Minibinder design against a GNAT family acetyltransferase

The binder covered a mostly helical surface of a GNAT family acetyltransferase from Alteromonadales. The site comprised an arginine-bearing helix, neighboring strands and loops, and an aromatic stretch at the target's C-terminus. All structures and binding effects described here were computed, and none was measured.

Target sequence: MLKPISLESELIKLEPITMAHLSDFYNAGNFAEVWRYMQSNPCENIEITRTWISGMIDEMDTGSQIAFVIINKQSNKIVGSTRLFRVNEVDRALEIGHTFISPEFQRSHVNSHAKYLLLEYVFETLAFTRVEICTHEDNLQSRHAIARIGGQFEGILRKNRRAKDGRYRNTALFSIINDEWSQVKANLLKTGQSKEVFSYV

Starting binder: PTPEQDMENLQYLERLLERMLPEAEQDGKAPFSAEQIRKMLEITRQMQAGLRQGQSAMGALSPEQQRFFRGFLKELEKLFQ

Backbone model:
Amino acid sequence: MLKPISLESELIKLEPITMAHLSDFYNAGNFAEVWRYMQSNPCENIEITRTWISGMIDEMDTGSQIAFVIINKQSNKIVGSTRLFRVNEVDRALEIGHTFISPEFQRSHVNSHAKYLLLEYVFETLAFTRVEICTHEDNLQSRHAIARIGGQFEGILRKNRRAKDGRYRNTALFSIINDEWSQVKANLLKTGQSKEVFSYV
Amino acid sequence: PTPEQDMENLQYLERLLERMLPEAEQDGKAPFSAEQIRKMLEITRQMQAGLRQGQSAMGALSPEQQRFFRGFLKELEKLFQ
């Protein structure tokens, strides 16, 4: 059973979501583009957001998920959200997902810090064996981001999600296993170096 | 950048390309084709070899290779958003 916990780096804090976060969560996610590849937009209006957050809190109360807000420490504002979910305690596997980052922070280190904190917690503290990370098959930015940290592509899940327009869509499935965590950790600690390769452009 | 920094950047890029290749070999909707990634791996390794011989990072490449390398990086940068 997952217990709510806060995680922190020098750049961000991950805090379990509460209803006190409603207004800031709504503001952070009130950009249609961040939900383009998601099944729905929970920030379409603030009452939808309230219901969404209430559902996340209910799931956390069962111990089946931890839903986080991502807080930028410099501004003390919510800049996104992410989740540990689809927990299989027998197989010691779970998924990291339901991640959005406000557009202003998508060209920052926020996502990599969030992944570092979650993966470190899952592999080192919870001693899980497998972490899944999924994204829409056409979400090239997300697919690249997952591969960049060391996620291994496992395949395309066919028609496994229904979009809000009713059409079925496919999902790119990646995973990281505990054997790989030390290398993935090293990769994440060097993410600042990734921008230096573009000096050749 | 110093030659040491160039080598570190190229080694990072090589590892990134290696992580991307299996996806591209399995799925035509991957961000880059397997052919593009293999060509970038060849170029990146050529640049590393050139650095070890005292050339500049770009000096190991033909003009055509430089254009491909820069073009690939420009598209890759869009995905870092």

The 81-residue binder met this surface with helices 1 and 3 and several loops. All changes were to the binder, and every residue numbered above 100 belongs to the target. A script chose each round's changes and applied them to the reference, the best design so far.

Round 1 tried Q26R in helix 1, where the glutamine lay against target F153. When it was modeled, the complex was stabilized, and Q26R entered the reference. The arginine kept F153, reached E154 and hydrogen-bonded to the backbone of both. Its length and hydrogen-bond donors probably suited the exposed carbonyls of this strand.

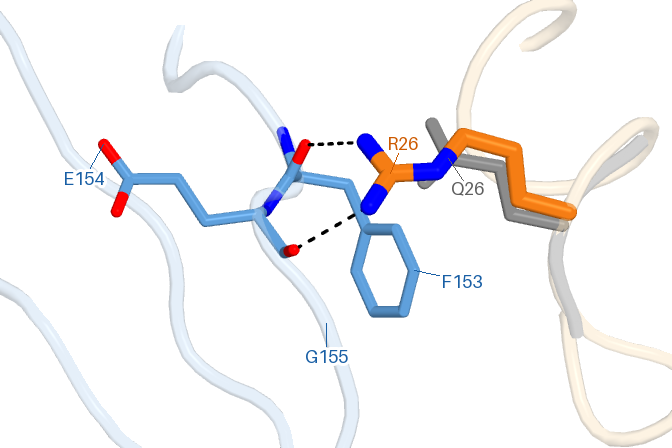
Q26R beside target F153, E154 and G155, with the old side chain gray, the new one orange and target residues blue. Here and below, any dashes link polar atoms that lie close in one sampled model; the text goes by what most predictions agree on, which may be fewer bonds.

Round 2 tried D27M+L79Y. Loop residue D27 formed a salt bridge with target R143 and touched F153 and I156, while L79 in helix 3 met L140, Q141 and H144. The pair was predicted to make a far looser binder and was dropped. No reliable placement on the target emerged. Either the lost charge or the bulkier ring could have been responsible.

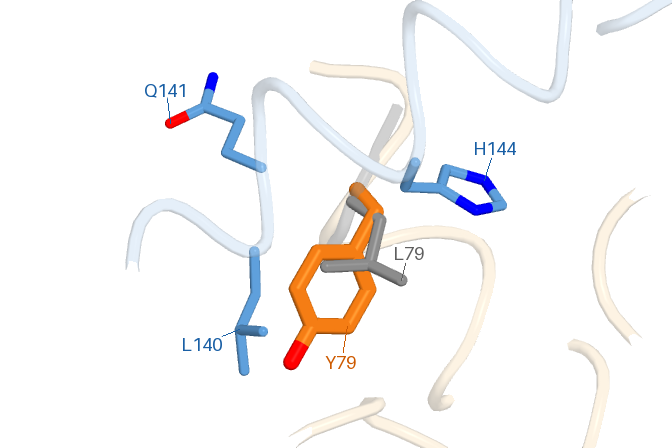
L79Y with target L140, Q141 and H144.

Round 3 tried M58D, at a loop methionine that only grazed target Y200. In a word, the prediction was worse, and by a wide margin, so the reference stood. The aspartate found no lasting partner, and binder D6 and P31 lost their packing against Y200 and L140, respectively. So marginal a contact hardly explained the loss; perhaps the methionine supported the binder's own fold.

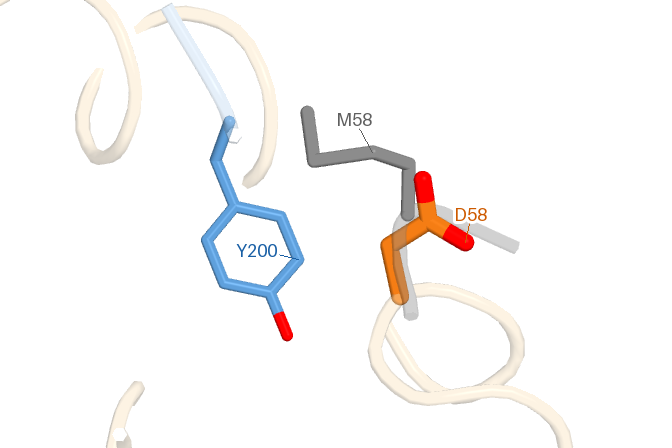
M58D with target Y200.

Round 4 tried R19Y+K29S. R19 in helix 1 hydrogen-bonded to target N187 and the R148 backbone, and loop residue K29 formed salt bridges with E137 and D138. The modeled complex was greatly destabilized, and neither change was kept. The tyrosine touched A147 and G150 and still bonded to N187, but the serine held nothing steadily. Losing the salt bridges, the backbone bond or both likely mattered.

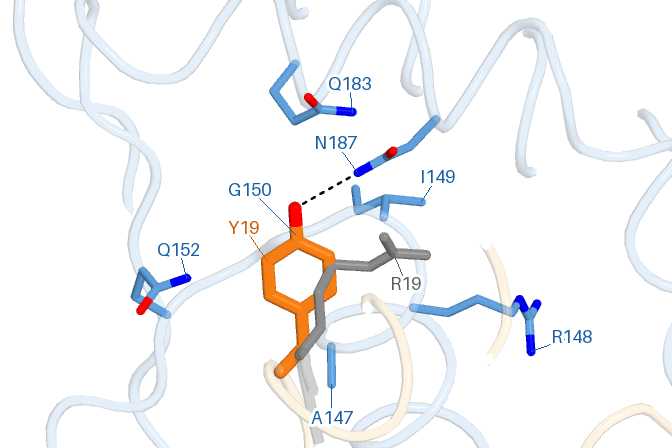
R19Y with target A147, R148, G150 and N187.

Round 5 tried R26Q+K29E, replacing the arginine at target F153 and E154 and the lysine paired with E137 and D138. Predicted binding was far looser, leaving the reference unchanged, and the binder could not be placed with confidence. This variant amounted to the starting design plus K29E, which pointed to repulsion between the new glutamate and the target's acidic loop.

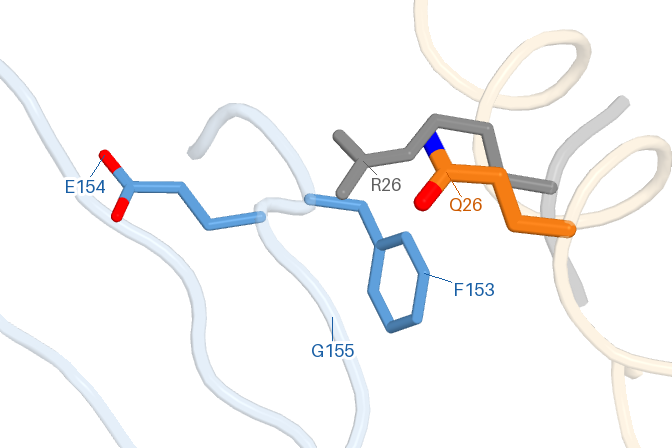
R26Q with target F153, E154 and G155.

Round 6 tried F80L+Q81D at the binder's tail. F80 rested on target H144, R148, S194 and F198, and Q81 on R107. The computed verdict, in a word, was better, and both joined the reference. L80 touched R107 and F198, and its backbone bonded to Q141. D81 gained a salt bridge with R148, a hydrogen bond to N111, a backbone pairing with R107 and contact with A145. An acid plausibly suited this basic site, and the smaller leucine may have let it settle there.

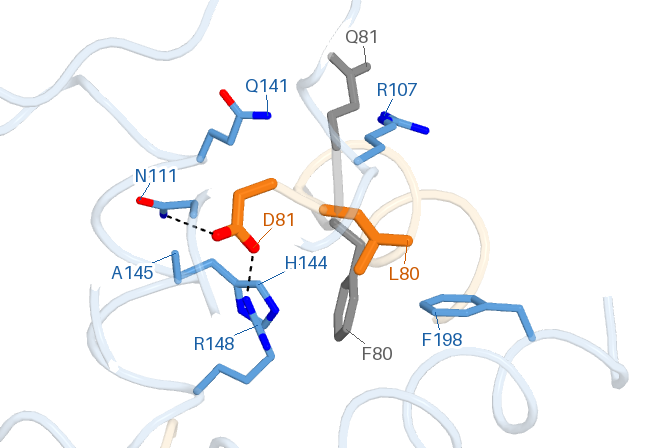
F80L+Q81D with target R107, N111, Q141, R148 and F198.

Round 7 tried D6M+K78R. D6 in helix 1 hydrogen-bonded to target Y200, and the backbone of K78 in helix 3 bonded to R107. When modeled, the complex was strongly destabilized, and the pair was discarded. R78 preserved the backbone bond, whereas M6 merely leaned on Y200, and binder L16 and M20 lost H144. The missing bond to Y200 was a plausible cause, though it was not isolated.

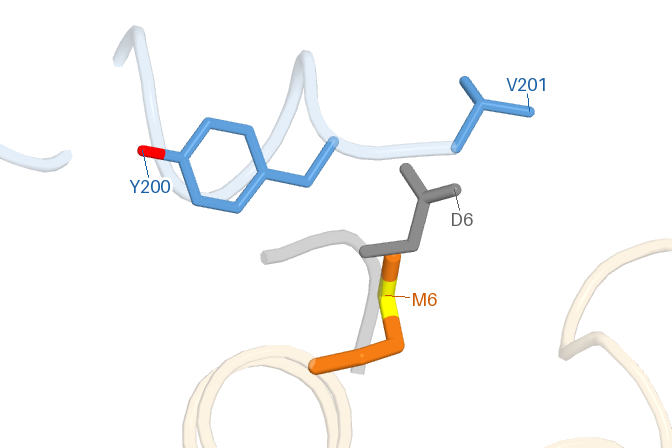
D6M with target Y200 and V201.

Round 8 tried R19Q+R70Y. R19 bonded to target N187 and the R148 backbone, and R70 in helix 3 to the Y200 backbone. The result was expected to bind far more loosely and was not kept. Q19 shifted to G150 and the G151 backbone, while Y70 lay against V201. Neither reproduced the arginines' hydrogen bonds, which may have anchored both helices.

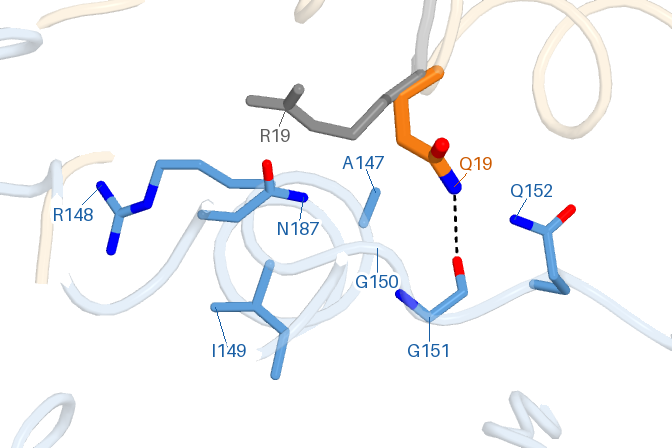
R19Q with target R148, G150, G151 and N187.

Round 9 tried E77R in helix 3, where the glutamate touched target F198 and bonded through its backbone to R107. Put briefly, the prediction was much worse, and E77 stayed. The arginine reached F198 and V201, but binder positions 77 and 78 both lost their backbone bonds to R107. A positive charge near that target arginine may have displaced the helix end.

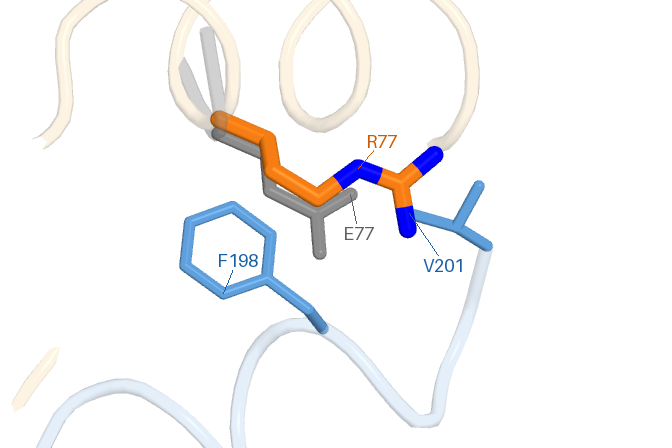
E77R with target F198 and V201.

Round 10 tried F69L+R70W in helix 3, where F69 pressed against target Y200 and R70 bonded to its backbone. The modeled complex was heavily destabilized, so the reference held. L69 had no steady contact, W70 rested on V201, and binder D6 lost its bond to Y200. New contacts along helix 1 apparently could not offset the diminished hold on that tyrosine.

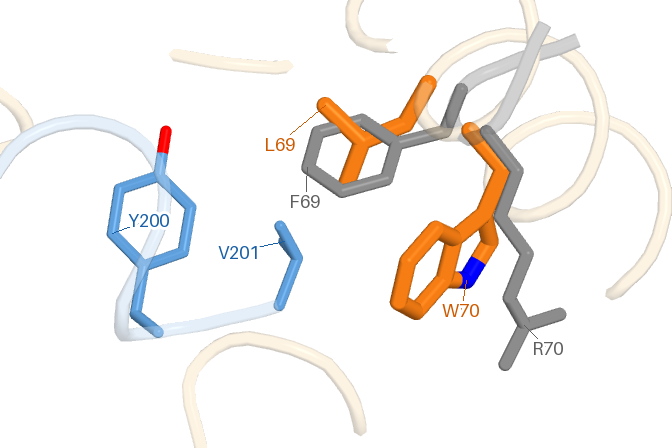
F69L+R70W with target Y200 and V201.

Round 11 tried A30P, at a loop alanine that just brushed target R143. It gave a far looser binder in the prediction and was rejected. With no dependable bound arrangement, contacts offered no explanation. Proline restricts the backbone and lacks an amide hydrogen, so it may have distorted the loop carrying binder D27 and K29.

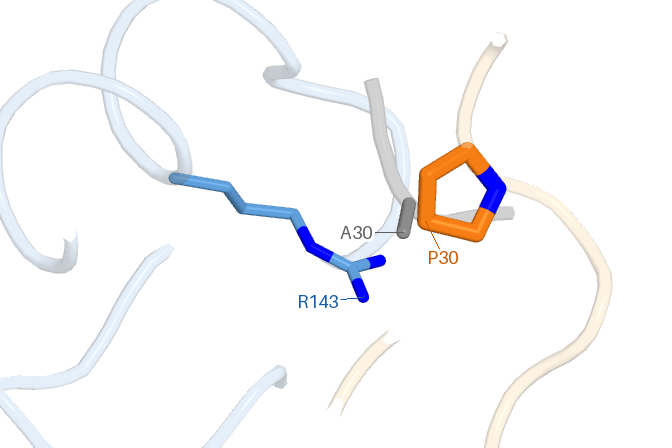
A30P with target R143.

Round 12 tried Y12S+E23M in helix 1. Y12 lay on target Q193, S194 and V197, and E23 formed a salt bridge with R143 beside F153 and F174. In short, the computed outcome was far worse, and neither was retained. The binder's position became uncertain. Removing an aromatic surface and a charge pair together probably cost too much, though their shares could not be separated.

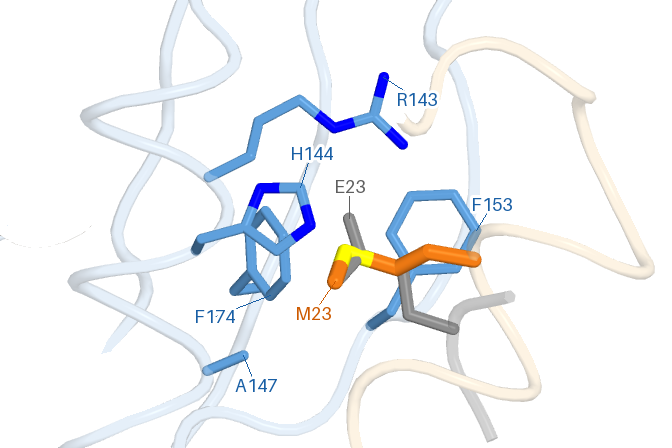
E23M with target R143, F153 and F174.

Round 13 tried D6E+L80F. D6 bonded to target Y200, while L80 touched R107 and F198 and made a backbone bond to Q141. When the pair was modeled, the complex was destabilized, and the reference remained. E6 kept the Y200 bond. F80 regained its earlier contacts but lacked the Q141 bond, and binder D81 lost A145. The larger ring may have shifted the tail, although the longer acid could also have contributed.

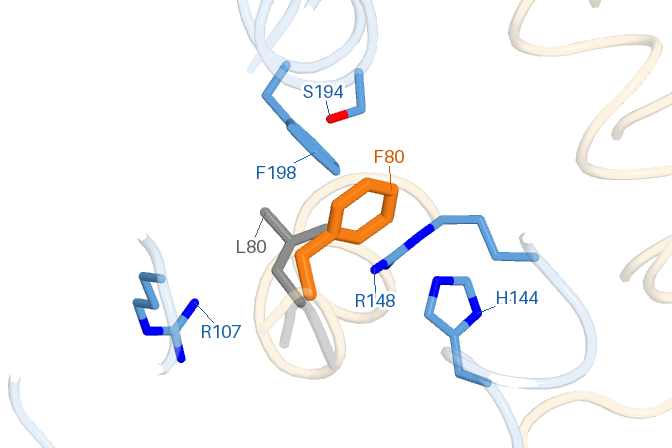
L80F with target R107, H144, R148, S194 and F198.

Round 14 tried E77A, at the glutamate that met target F198 and R107. Predicted binding was far looser, and the change was set aside. Alanine still touched F198, but the backbone bonds from positions 77 and 78 to R107 vanished, as with E77R. Since a neutral residue also fared badly, the glutamate itself seemed to matter, perhaps through attraction to the basic surface nearby.

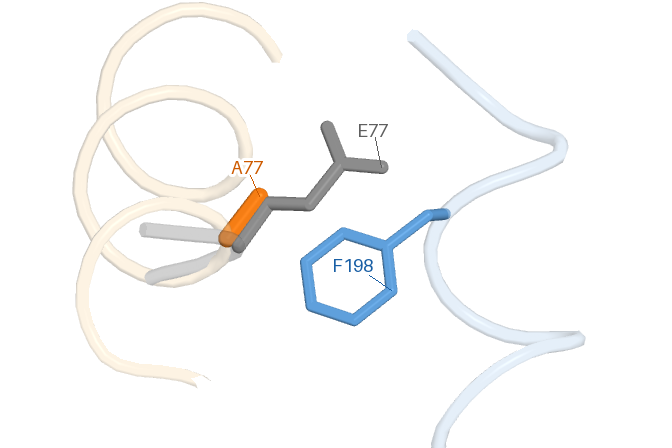
E77A with target F198.

Round 15 tried F69I+L73M in helix 3. Both original residues touched target Y200, and L73 also met V201. The one-word summary of the prediction was worse, and both were dropped. I69 only skimmed V201, while M73 settled among V197, F198 and V201. Neither covered Y200, which suggested again that packing around this ring was hard to replace.

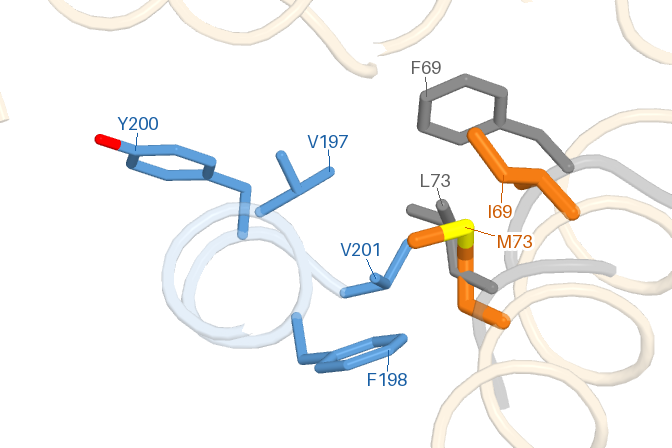
F69I+L73M with target V197, F198, Y200 and V201.

Round 16 tried M20L+G28P. M20 in helix 1 touched target H144, and loop residue G28 had no persistent target contact. The modeled complex was stabilized, and both entered the reference. L20 kept H144 and added A147, while P28 stayed off the target. Binder Q5 gained a bond to E196, though some contacts disappeared, including the bond from K78 to R107. Leucine may have fitted more snugly, or proline may have stiffened the loop.

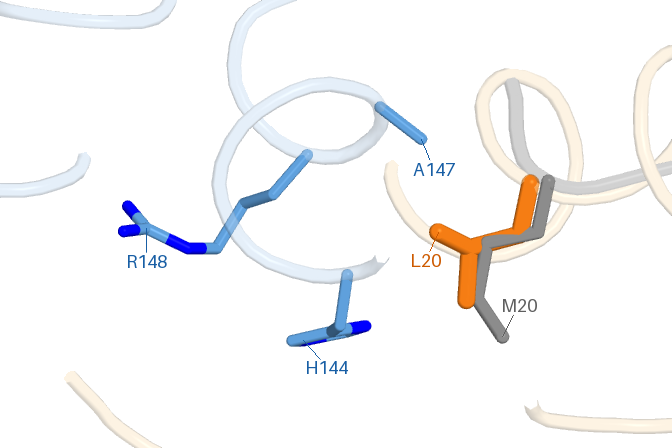
M20L with target H144, A147 and R148.

The best design overall carried M20L+Q26R+G28P+F80L+Q81D. It was predicted to be far better than the start, with a confidently modeled interface.

Final binder: PTPEQDMENLQYLERLLERLLPEAERDPKAPFSAEQIRKMLEITRQMQAGLRQGQSAMGALSPEQQRFFRGFLKELEKLLD

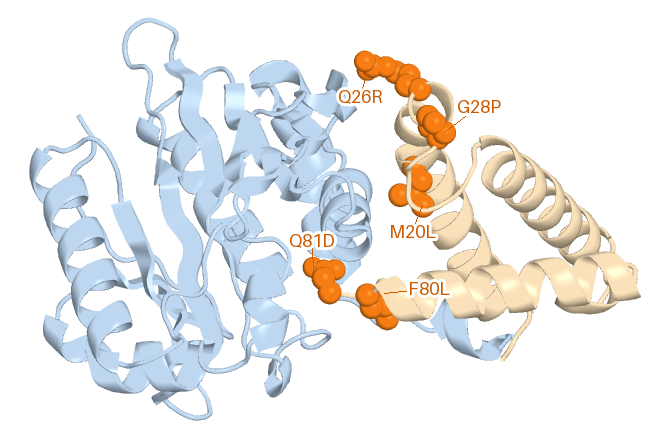
The whole final complex, with the target pale blue, the binder pale orange and side chains that differ from the start as orange spheres.

The predictions favored a binder that matched the target's charges: acids at binder positions 23 and 27 for R143, lysine at 29 for E137 and D138, and aspartate at 81 for R148, with glutamate kept at 77. They also favored arginines at 19, 26 and 70, all reaching the target's backbone. Target Y200 was best served by binder F69 and L73 and a hydrogen bond from D6, while leucines at 20, 76, 79 and 80 covered the surface around H144 and F198. Many of these preferences came from paired changes, so individual credit remained uncertain.

The predictions disfavored removing or reversing those charges, uncovering Y200 and putting aspartate at 58. Designs with new aromatic rings at 19, 70, 79 or 80 also fared worse, always alongside another change. Proline depended on its place in the loop: it was part of an improvement at 28, but was a residue to avoid at 30.